Researcher: The target is the lipopolysaccharide-assembly protein of Akkermansia glycaniphila, or possibly one domain of it: MKRTKRTFFLALSGMLLLGTLPGCGYHIGGLKPKALASMKTFNVVMMENRSLEPQAGVLMTSALTDVLQRDGTYEIATRNAGDFRIEGCVTGISFRQERSSYTDSYLSTEIGLQLFVTYNVYSNKTGKLLTSGSTTATSTFFNSGNVQTARTNALSYAVRRAAENIADRLTNG

The starting design is a 64-residue minibinder: DSLSLEEELMVAMLAVIAHRIYPPGEPLSPKDFERYYKTQKKLVESFSPEEKEQLKRQLEQLFQ

The predicted pose of the binder on its target:
């Protein structure tokens, strides 16, 4: 019975190897965009911030880098430009009052947050524009209790969603 | 020995996000935070001098 653990371990390792090798010409759900097919490393340029939220540029740059690195299709370049670079801008953040829930026993107002991001992807070898796009992401928070904490969490959530949207476009062509 | 520009930017950037650990609203384990920190360090190290100045300007807006 104790020797069967080695058989389980070998089988588990085999499954792990097959499931953890993204970008080796085998990718569940699709292929890289054709423009990025030969690209392995990336860097993210410090994003511009044209929104009224002073932290949005730093948050967006940090989140996009983390989401792409966690995905594993591409590797972040160190000390040098990667194969491609992502340049972007947080073009705006808007707030819209939503309606209170009918199940609310007391007044609470739901606030919608919408984040707008644009991006361009360039080859660092040729300088050529490889792809570009824009994305929006939404989040909500309630204007009651710890409003400042709730608003900051909603912004961070929207930033992560936008980063995931961009990363999906770059990994699932 | 003074702190390098990169070290100063990392400290300031982490201060901006210290109240909102990525992912938002939940504390990271020490191991997940270390991985996150290493990724963010690589990001800052990849910046051109112009990009570091832009990061500095954006961080200064938050602390003034």
């Amino acid at each position: 019975m104790k020797r069967t653990k080695r058989t389980f371990f070998l089988a588990l390792s085999g499954m792990l190897l097959l499931g953890t090798l993204p970008g080796c010409g085998y990718h569940i759900g699709g292929l890289k965009p054709k423009a990025l097919a030969s690209m392995k490393t990336f860097n993210v340029v410090m994003m511009e911030n044209r929104s009224l939220e002073p932290q949005a540029g730093v948050l967006m740059t940090s989140a996009l880098t983390d989401v792409l690195q966690r995905d594993g299709t591409y590797e972040i370049a160190t000390r040098n430009a990667g194969d491609f670079r992502i340049e972007g801008c947080v073009t705006g953040i808007s707030f819209r009052q939503e309606r209170s829930s009918y199940t609310d026993s007391y007044l609470s107002t739901e606030i919608g947050l919408q984040l707008f991001v644009t991006y361009n992807v360039y080859s660092n070898k040729t300088g050529k524009l490889l792809t570009s796009g824009s994305t929006t992401a939404t989040s909500t928070f309630f204007n009651s209790g710890n409003v400042q904490t709730a608003r900051t969490n909603a912004l961070s959530y929207a930033v992560r969603r936008a980063a995931e949207n961009i990363a999906d476009r770059l990994t699932n062509g | 020995d003074s702190l390098s520009l990169e070290e100063e930017l990392m400290v300031a950037m982490l201060a901006v996000i210290a109240h909102r650990i990525y992912p938002p609203g939940e504390p990271l384990s020490p191991k997940d935070f270390e991985r996150y920190y290493k990724t963010q360090k690589k990001l800052v190290e990849s910046f051109s001098p112009e990009e570091k100045e832009q990061l500095k300007r954006q961080l200064e807006q938050l602390f003034q």

How does it sit?

Modeller: Its second helix lies against the target helix bearing T61, S62, T65 and D66, and reaches target residues E75 to R79. The following loop and third helix cover the target's M46 and V58. All structures and effects on binding here are computed predictions, not measurements. Each variant is compared with the best design so far, the reference.

Researcher: Should I expect Q58F, in the binder's third helix, to leave binding intact or change it?

Modeller: Leave it intact, by prediction. Glutamine hydrogen-bonds to the backbone of target M47 and touches target V58. Phenylalanine loses the bond but rests against the target's Q55 and V58, which may compensate. The reference keeps Q58.

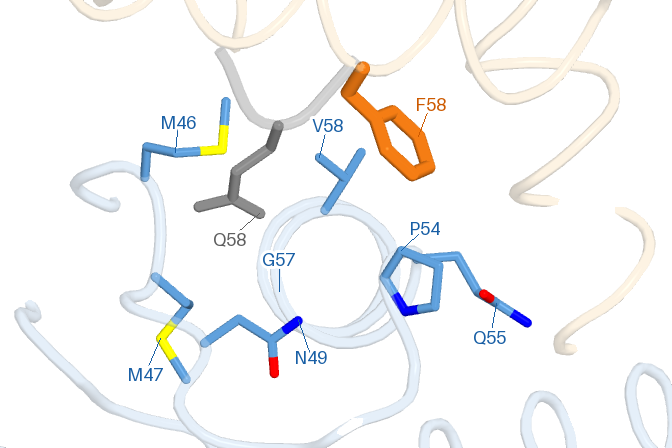
Q58F near target M47, Q55 and V58, with the old side chain gray, the new one orange and target residues blue. In every panel, a dashed line is a polar contact in that particular model; the text goes by what most predictions agree on, which may be fewer bonds.

Researcher: Does K42Y, in the second helix, help or hurt?

Modeller: It hurts predicted binding badly. Lysine forms a salt bridge with target E75 and lies along I76 and T78. With tyrosine, the binder finds no reliable placement, perhaps because a broad, rigid ring fits poorly there.

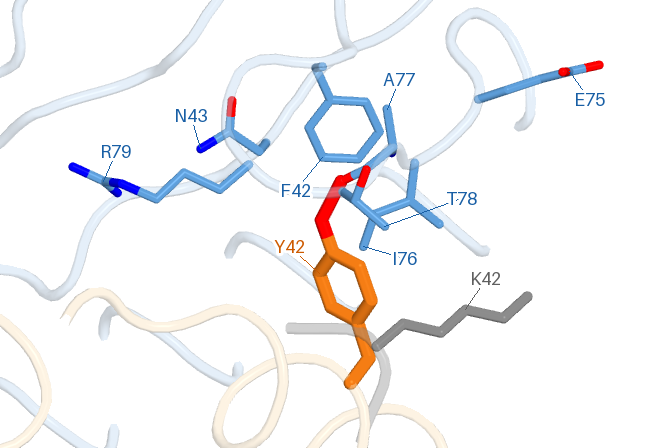
K42Y beside target E75, I76 and T78.

Researcher: Can Q40E, on that same helix, out-bind the reference?

Modeller: No, the prediction falls far short. Glutamine hydrogen-bonds to both the side chain and backbone of target S62, whereas the variant has no dependable binding mode. Glutamate cannot donate a hydrogen bond and brings negative charge near target D66, and either could matter.

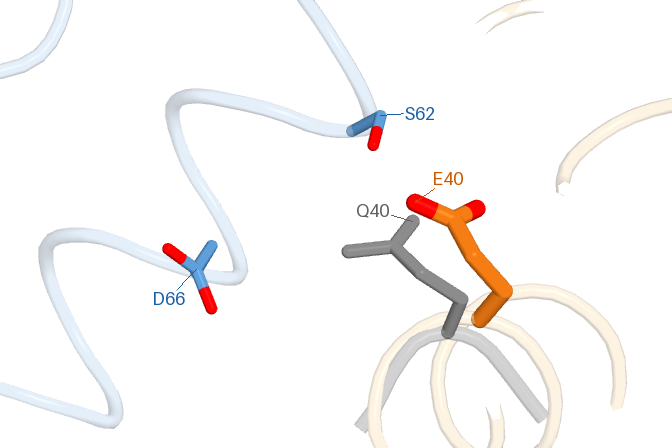
Q40E, laid onto the earlier design's pose, with target S62 and D66.

Researcher: Would T39L, one residue earlier, change binding?

Modeller: Yes, for the worse, as modelled. Threonine nestles against target T65 and Q69. Leucine also reaches D66 and I76, but the binder's Y36 and Q40 each lose a hydrogen bond to target S62. The extra bulk may nudge the helix out of place.

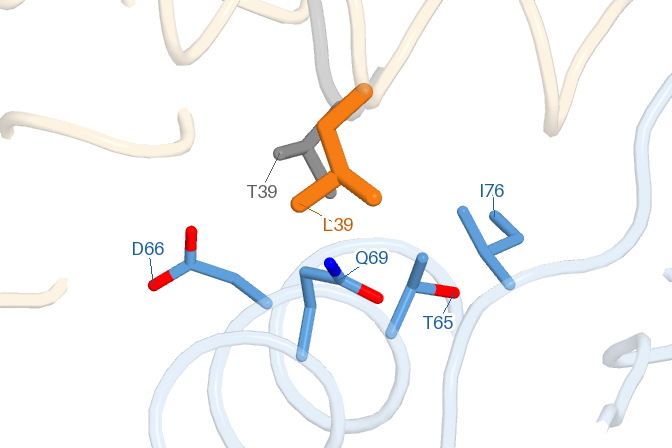
T39L among target T65, D66, Q69 and I76.

Researcher: Does Q54E, in the third helix, help or hurt?

Modeller: Neither, in the prediction. Glutamine contacts target M46 and bonds to the M47 backbone, while glutamate only grazes M46. Those contacts seem dispensable, but the reference stands.

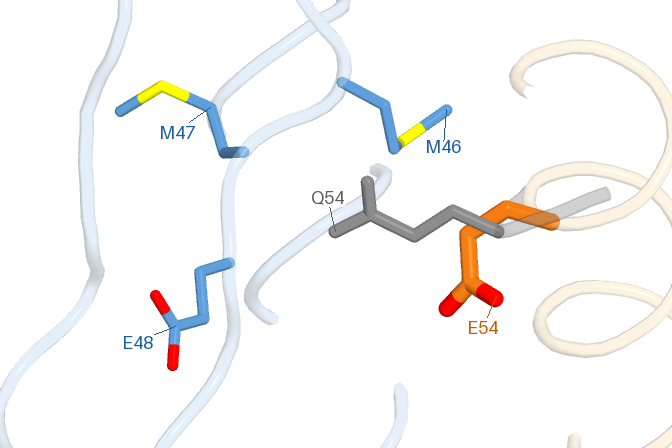
Q54E near target M46, M47 and E48.

Researcher: Can F47H, in the loop before that helix, beat the reference?

Modeller: No, it is predicted to be far weaker. Phenylalanine presses against target M46, and with histidine no convincing complex emerges. A smaller, more polar ring probably makes a poor partner for methionine.

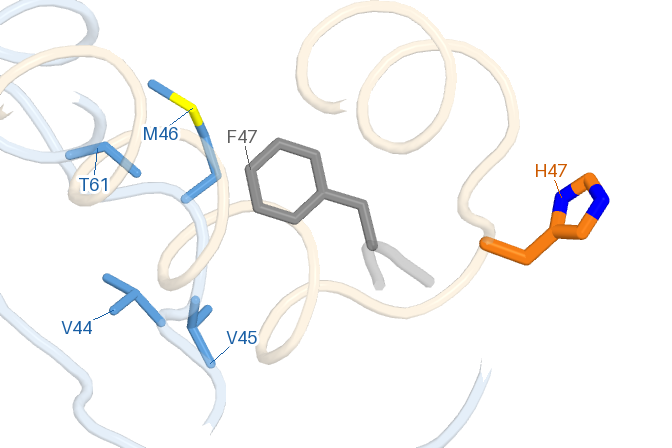
F47H, laid onto the earlier design's pose, near target V45, M46 and T61.

Researcher: Should I expect L43E, in the second helix, to change binding?

Modeller: Yes, it is computed to be much worse. Leucine covers target T61 and T65, and glutamate leaves the binder's placement uncertain. The likely cost is burying a charge that would rather stay in water.

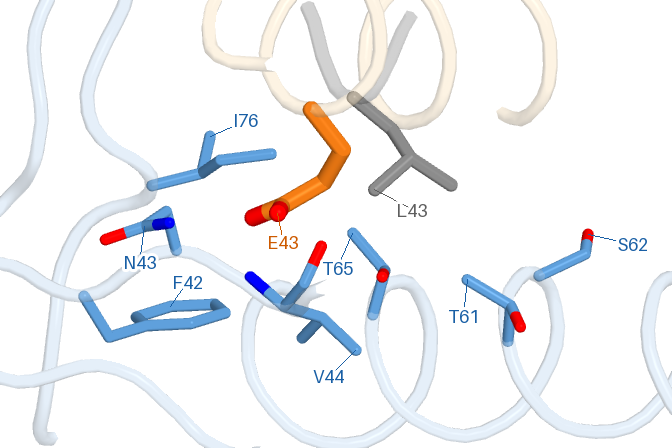
L43E, laid onto the earlier design's pose, facing target V44, T61 and T65.

Researcher: Does T39N help or hurt?

Modeller: It hurts the expected binding. Asparagine gives up threonine's contact with target T65, though it hydrogen-bonds to D66 and, through its backbone, to Q69. The binder's K42 also loses its salt bridge. Like the leucine result, this suggests that threonine's compact shape matters more than added contacts.

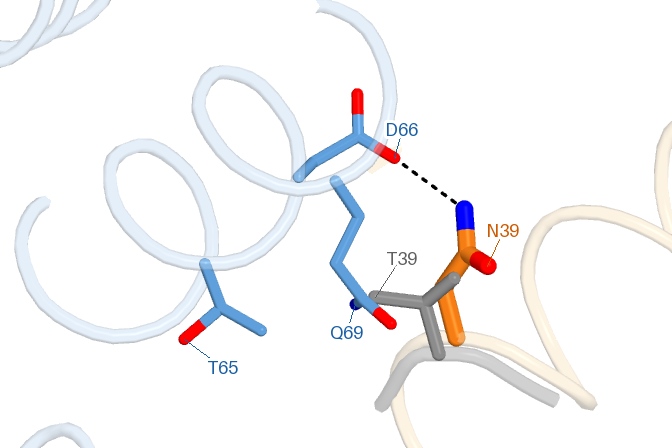
T39N beside target T65, D66 and Q69.

Researcher: Can Y22K, in the loop after the first helix, out-bind the reference?

Modeller: No, the prediction is a tie. Tyrosine leans on target R160, whereas lysine sits near the similarly charged R70. A new salt bridge from binder D1 to target R79 might offset that. Y22 stays.

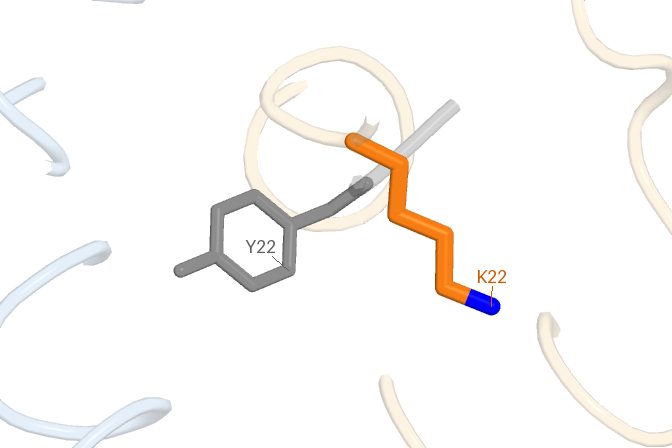
Y22K, with the old binder laid onto the new pose and no target residue close enough to draw.

Researcher: Would S46N, at the end of the second helix, change binding?

Modeller: Yes, for the better, by prediction. Serine hardly reaches the target's N43, A77 and R79. Asparagine meets N43 and hydrogen-bonds to the A77 backbone, so its longer polar side chain seems to bridge a gap. Although binder E45 loses its salt bridge to target R79, this becomes the reference.

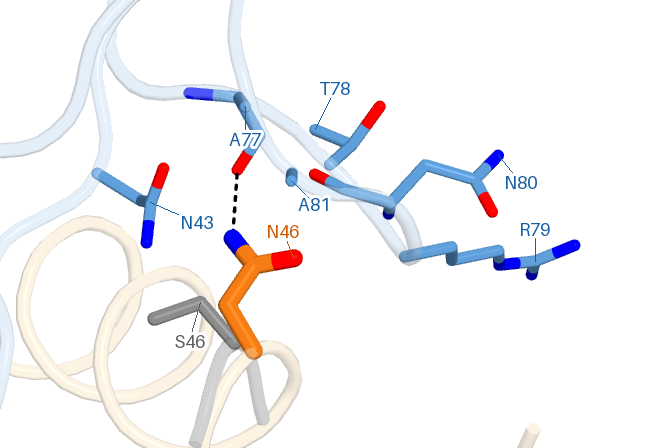
S46N near target N43, A77 and R79.

Researcher: Does A18R, in the first helix, help or hurt?

Modeller: Neither, as modelled. Alanine has no lasting contact with the target, and arginine finds none either. Contacts shift elsewhere without apparent benefit, so A18 stays.

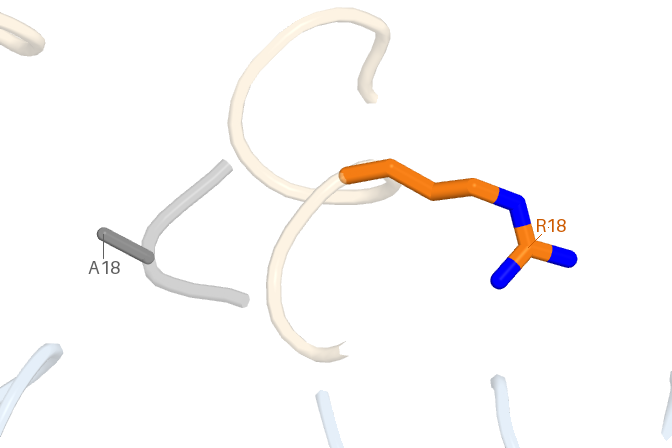
A18R, with the old binder laid onto the new pose and no target residue near enough to show.

Researcher: Can L62I, late in the third helix, beat the reference?

Modeller: Yes, it is predicted to. Leucine touches target Q55, and isoleucine adds V58. Branching closer to the backbone may fit this surface more snugly. The new reference carries S46N and L62I.

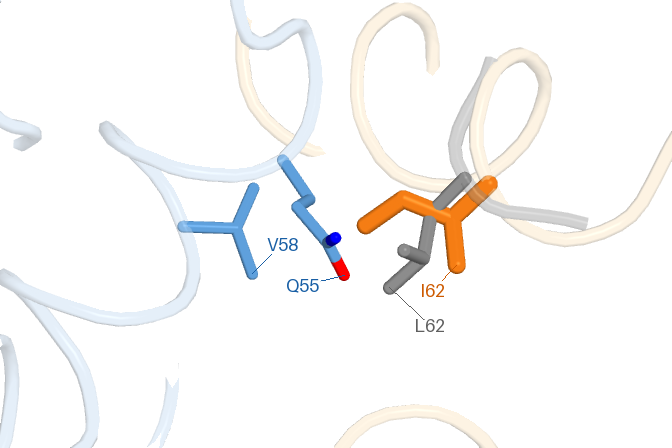
L62I against target Q55 and V58.

Researcher: Should I expect K42H to change binding?

Modeller: Yes, the prediction is far worse. Histidine keeps lysine's contacts with target I76 and T78 but loses the E75 salt bridge, and binder Y22 loses hydrogen bonds to target D66 and R70. As with tyrosine, a ring may sit awkwardly here.

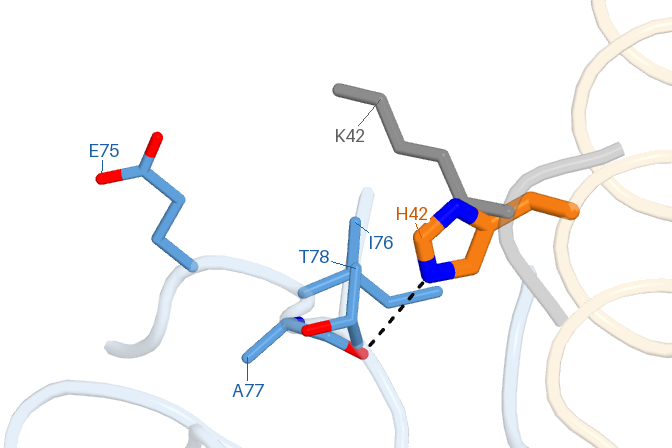
K42H beside target E75, I76 and T78.

Researcher: Does K42V help or hurt?

Modeller: Neither, computationally, so K42 stays. Valine also loses the salt bridge while still touching target I76 and T78, which suggests the charge is optional. Histidine keeps those same partners, so the contacts alone don't explain the difference.

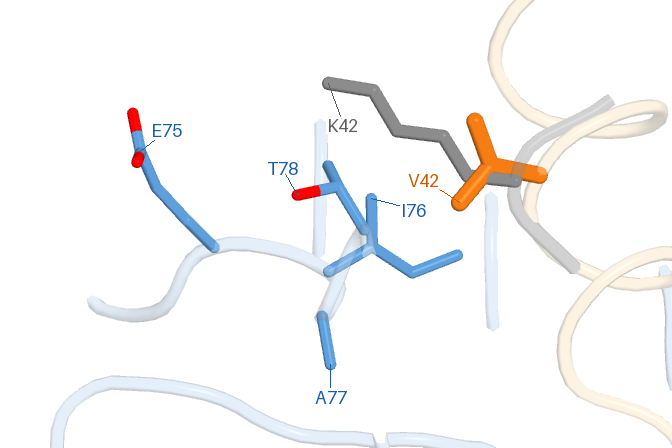
K42V beside target E75, I76 and T78.

Researcher: Can K42N out-bind the reference?

Modeller: No, it falls short in the prediction. Asparagine holds none of lysine's contacts with target E75, I76 and T78. The position seems to prefer an aliphatic surface, which both valine and lysine's stem provide.

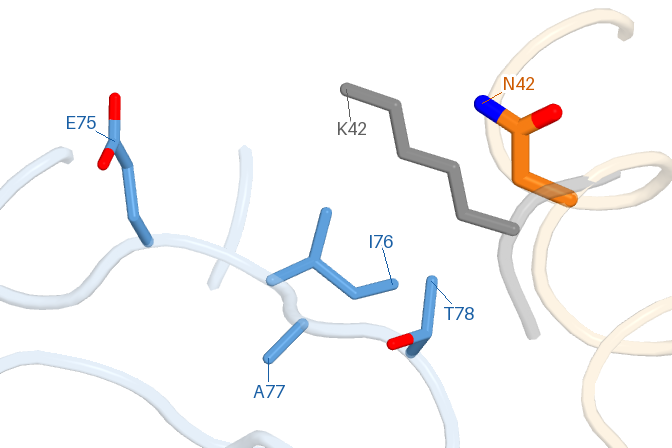
K42N near target E75, I76 and T78.

Researcher: Would Q58Y leave binding intact?

Modeller: No, modelled binding is much worse. In this reference, glutamine touches target V58 and bonds to its backbone. Tyrosine keeps only the touch, and binder Y36 loses its bond to target S62. Phenylalanine was tolerated, so the hydroxyl may be the problem, though that comparison used an earlier reference.

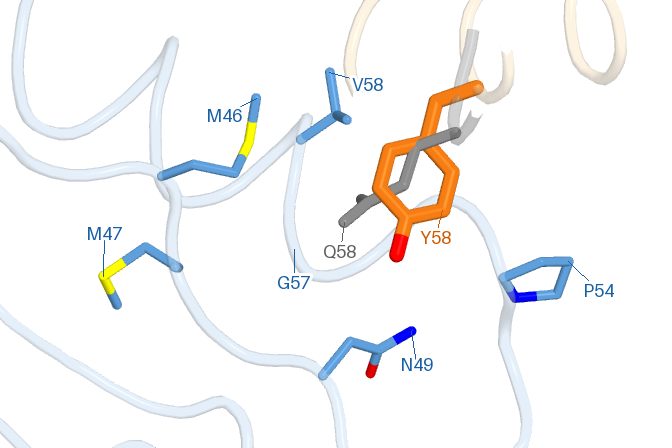
Q58Y near target M46, M47 and V58.

Researcher: Does E51Q, early in the third helix, help or hurt?

Modeller: It helps predicted binding. Both side chains lie against target V45 and M46, and a neutral amide plausibly suits those nonpolar residues better than a charge. The binder's L14 and I17 also gain contacts around target V58, L59 and S62. The reference now includes E51Q.

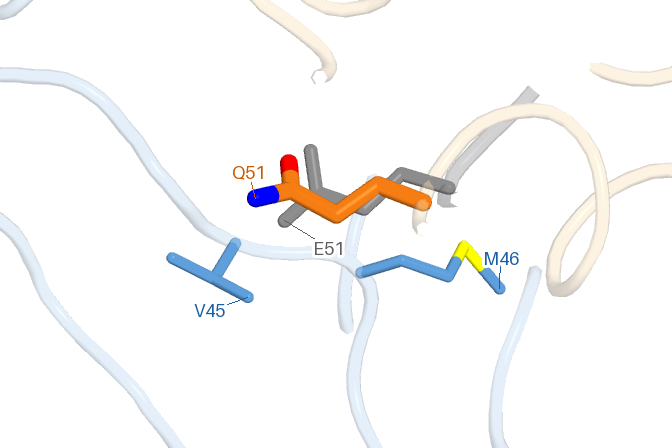
E51Q against target V45 and M46.

Researcher: Can Q40M out-bind the reference?

Modeller: No, it is expected to fall short. Methionine still touches target S62 but loses both of glutamine's hydrogen bonds, and binder L14 and I17 lose their new contacts. Together with the glutamate result, this points to a need for the amide.

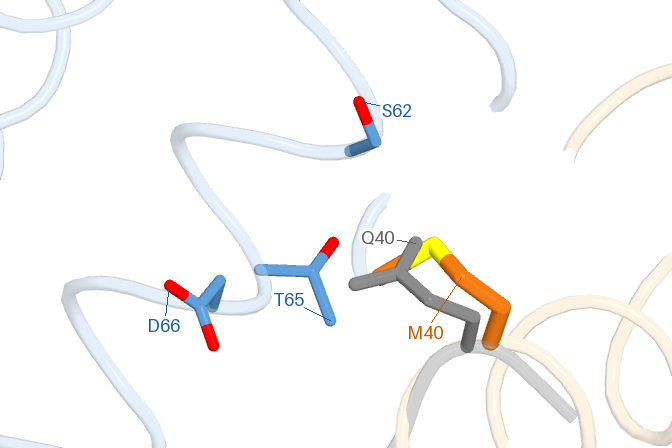
Q40M near target S62, T65 and D66.

Researcher: Which design comes out best overall?

Modeller: The one carrying S46N, L62I and E51Q, with a confidently modelled interface and far better predicted binding than the start: DSLSLEEELMVAMLAVIAHRIYPPGEPLSPKDFERYYKTQKKLVENFSPEQKEQLKRQLEQIFQ

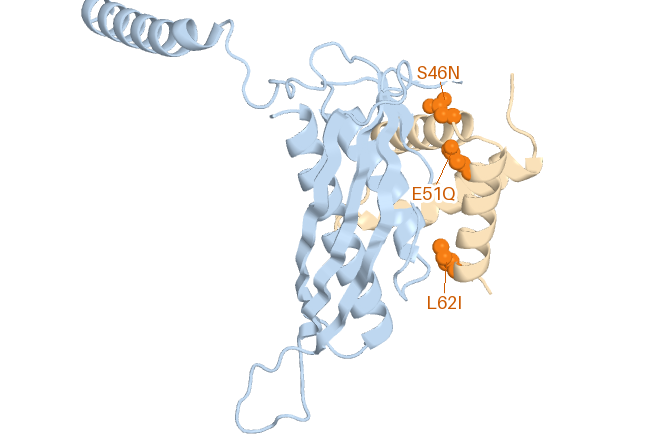
The whole final complex, with the target pale blue, the binder pale orange and side chains that differ from the start as orange spheres.

Researcher: What does this target want from a binder?

Modeller: The predictions favor a close fit along its central helix: binder Q40 hydrogen-bonding to target S62, a compact T39 against T65 and Q69, and a nonpolar L43 over T61 and T65. Around the target's V45 and M46, they favor the hydrophobic F47 and a neutral Q51. At the edges, binder N46 reaches the backbone of target A77, I62 fits against target V58, and lysine or valine at binder position 42 covers target I76.

Binder positions 18, 22 and 54 each tolerate the one edit tried. The predictions argue against glutamate at 40 or 43, methionine at 40, leucine or asparagine at 39, histidine at 47, rings or asparagine at 42, and tyrosine at 58.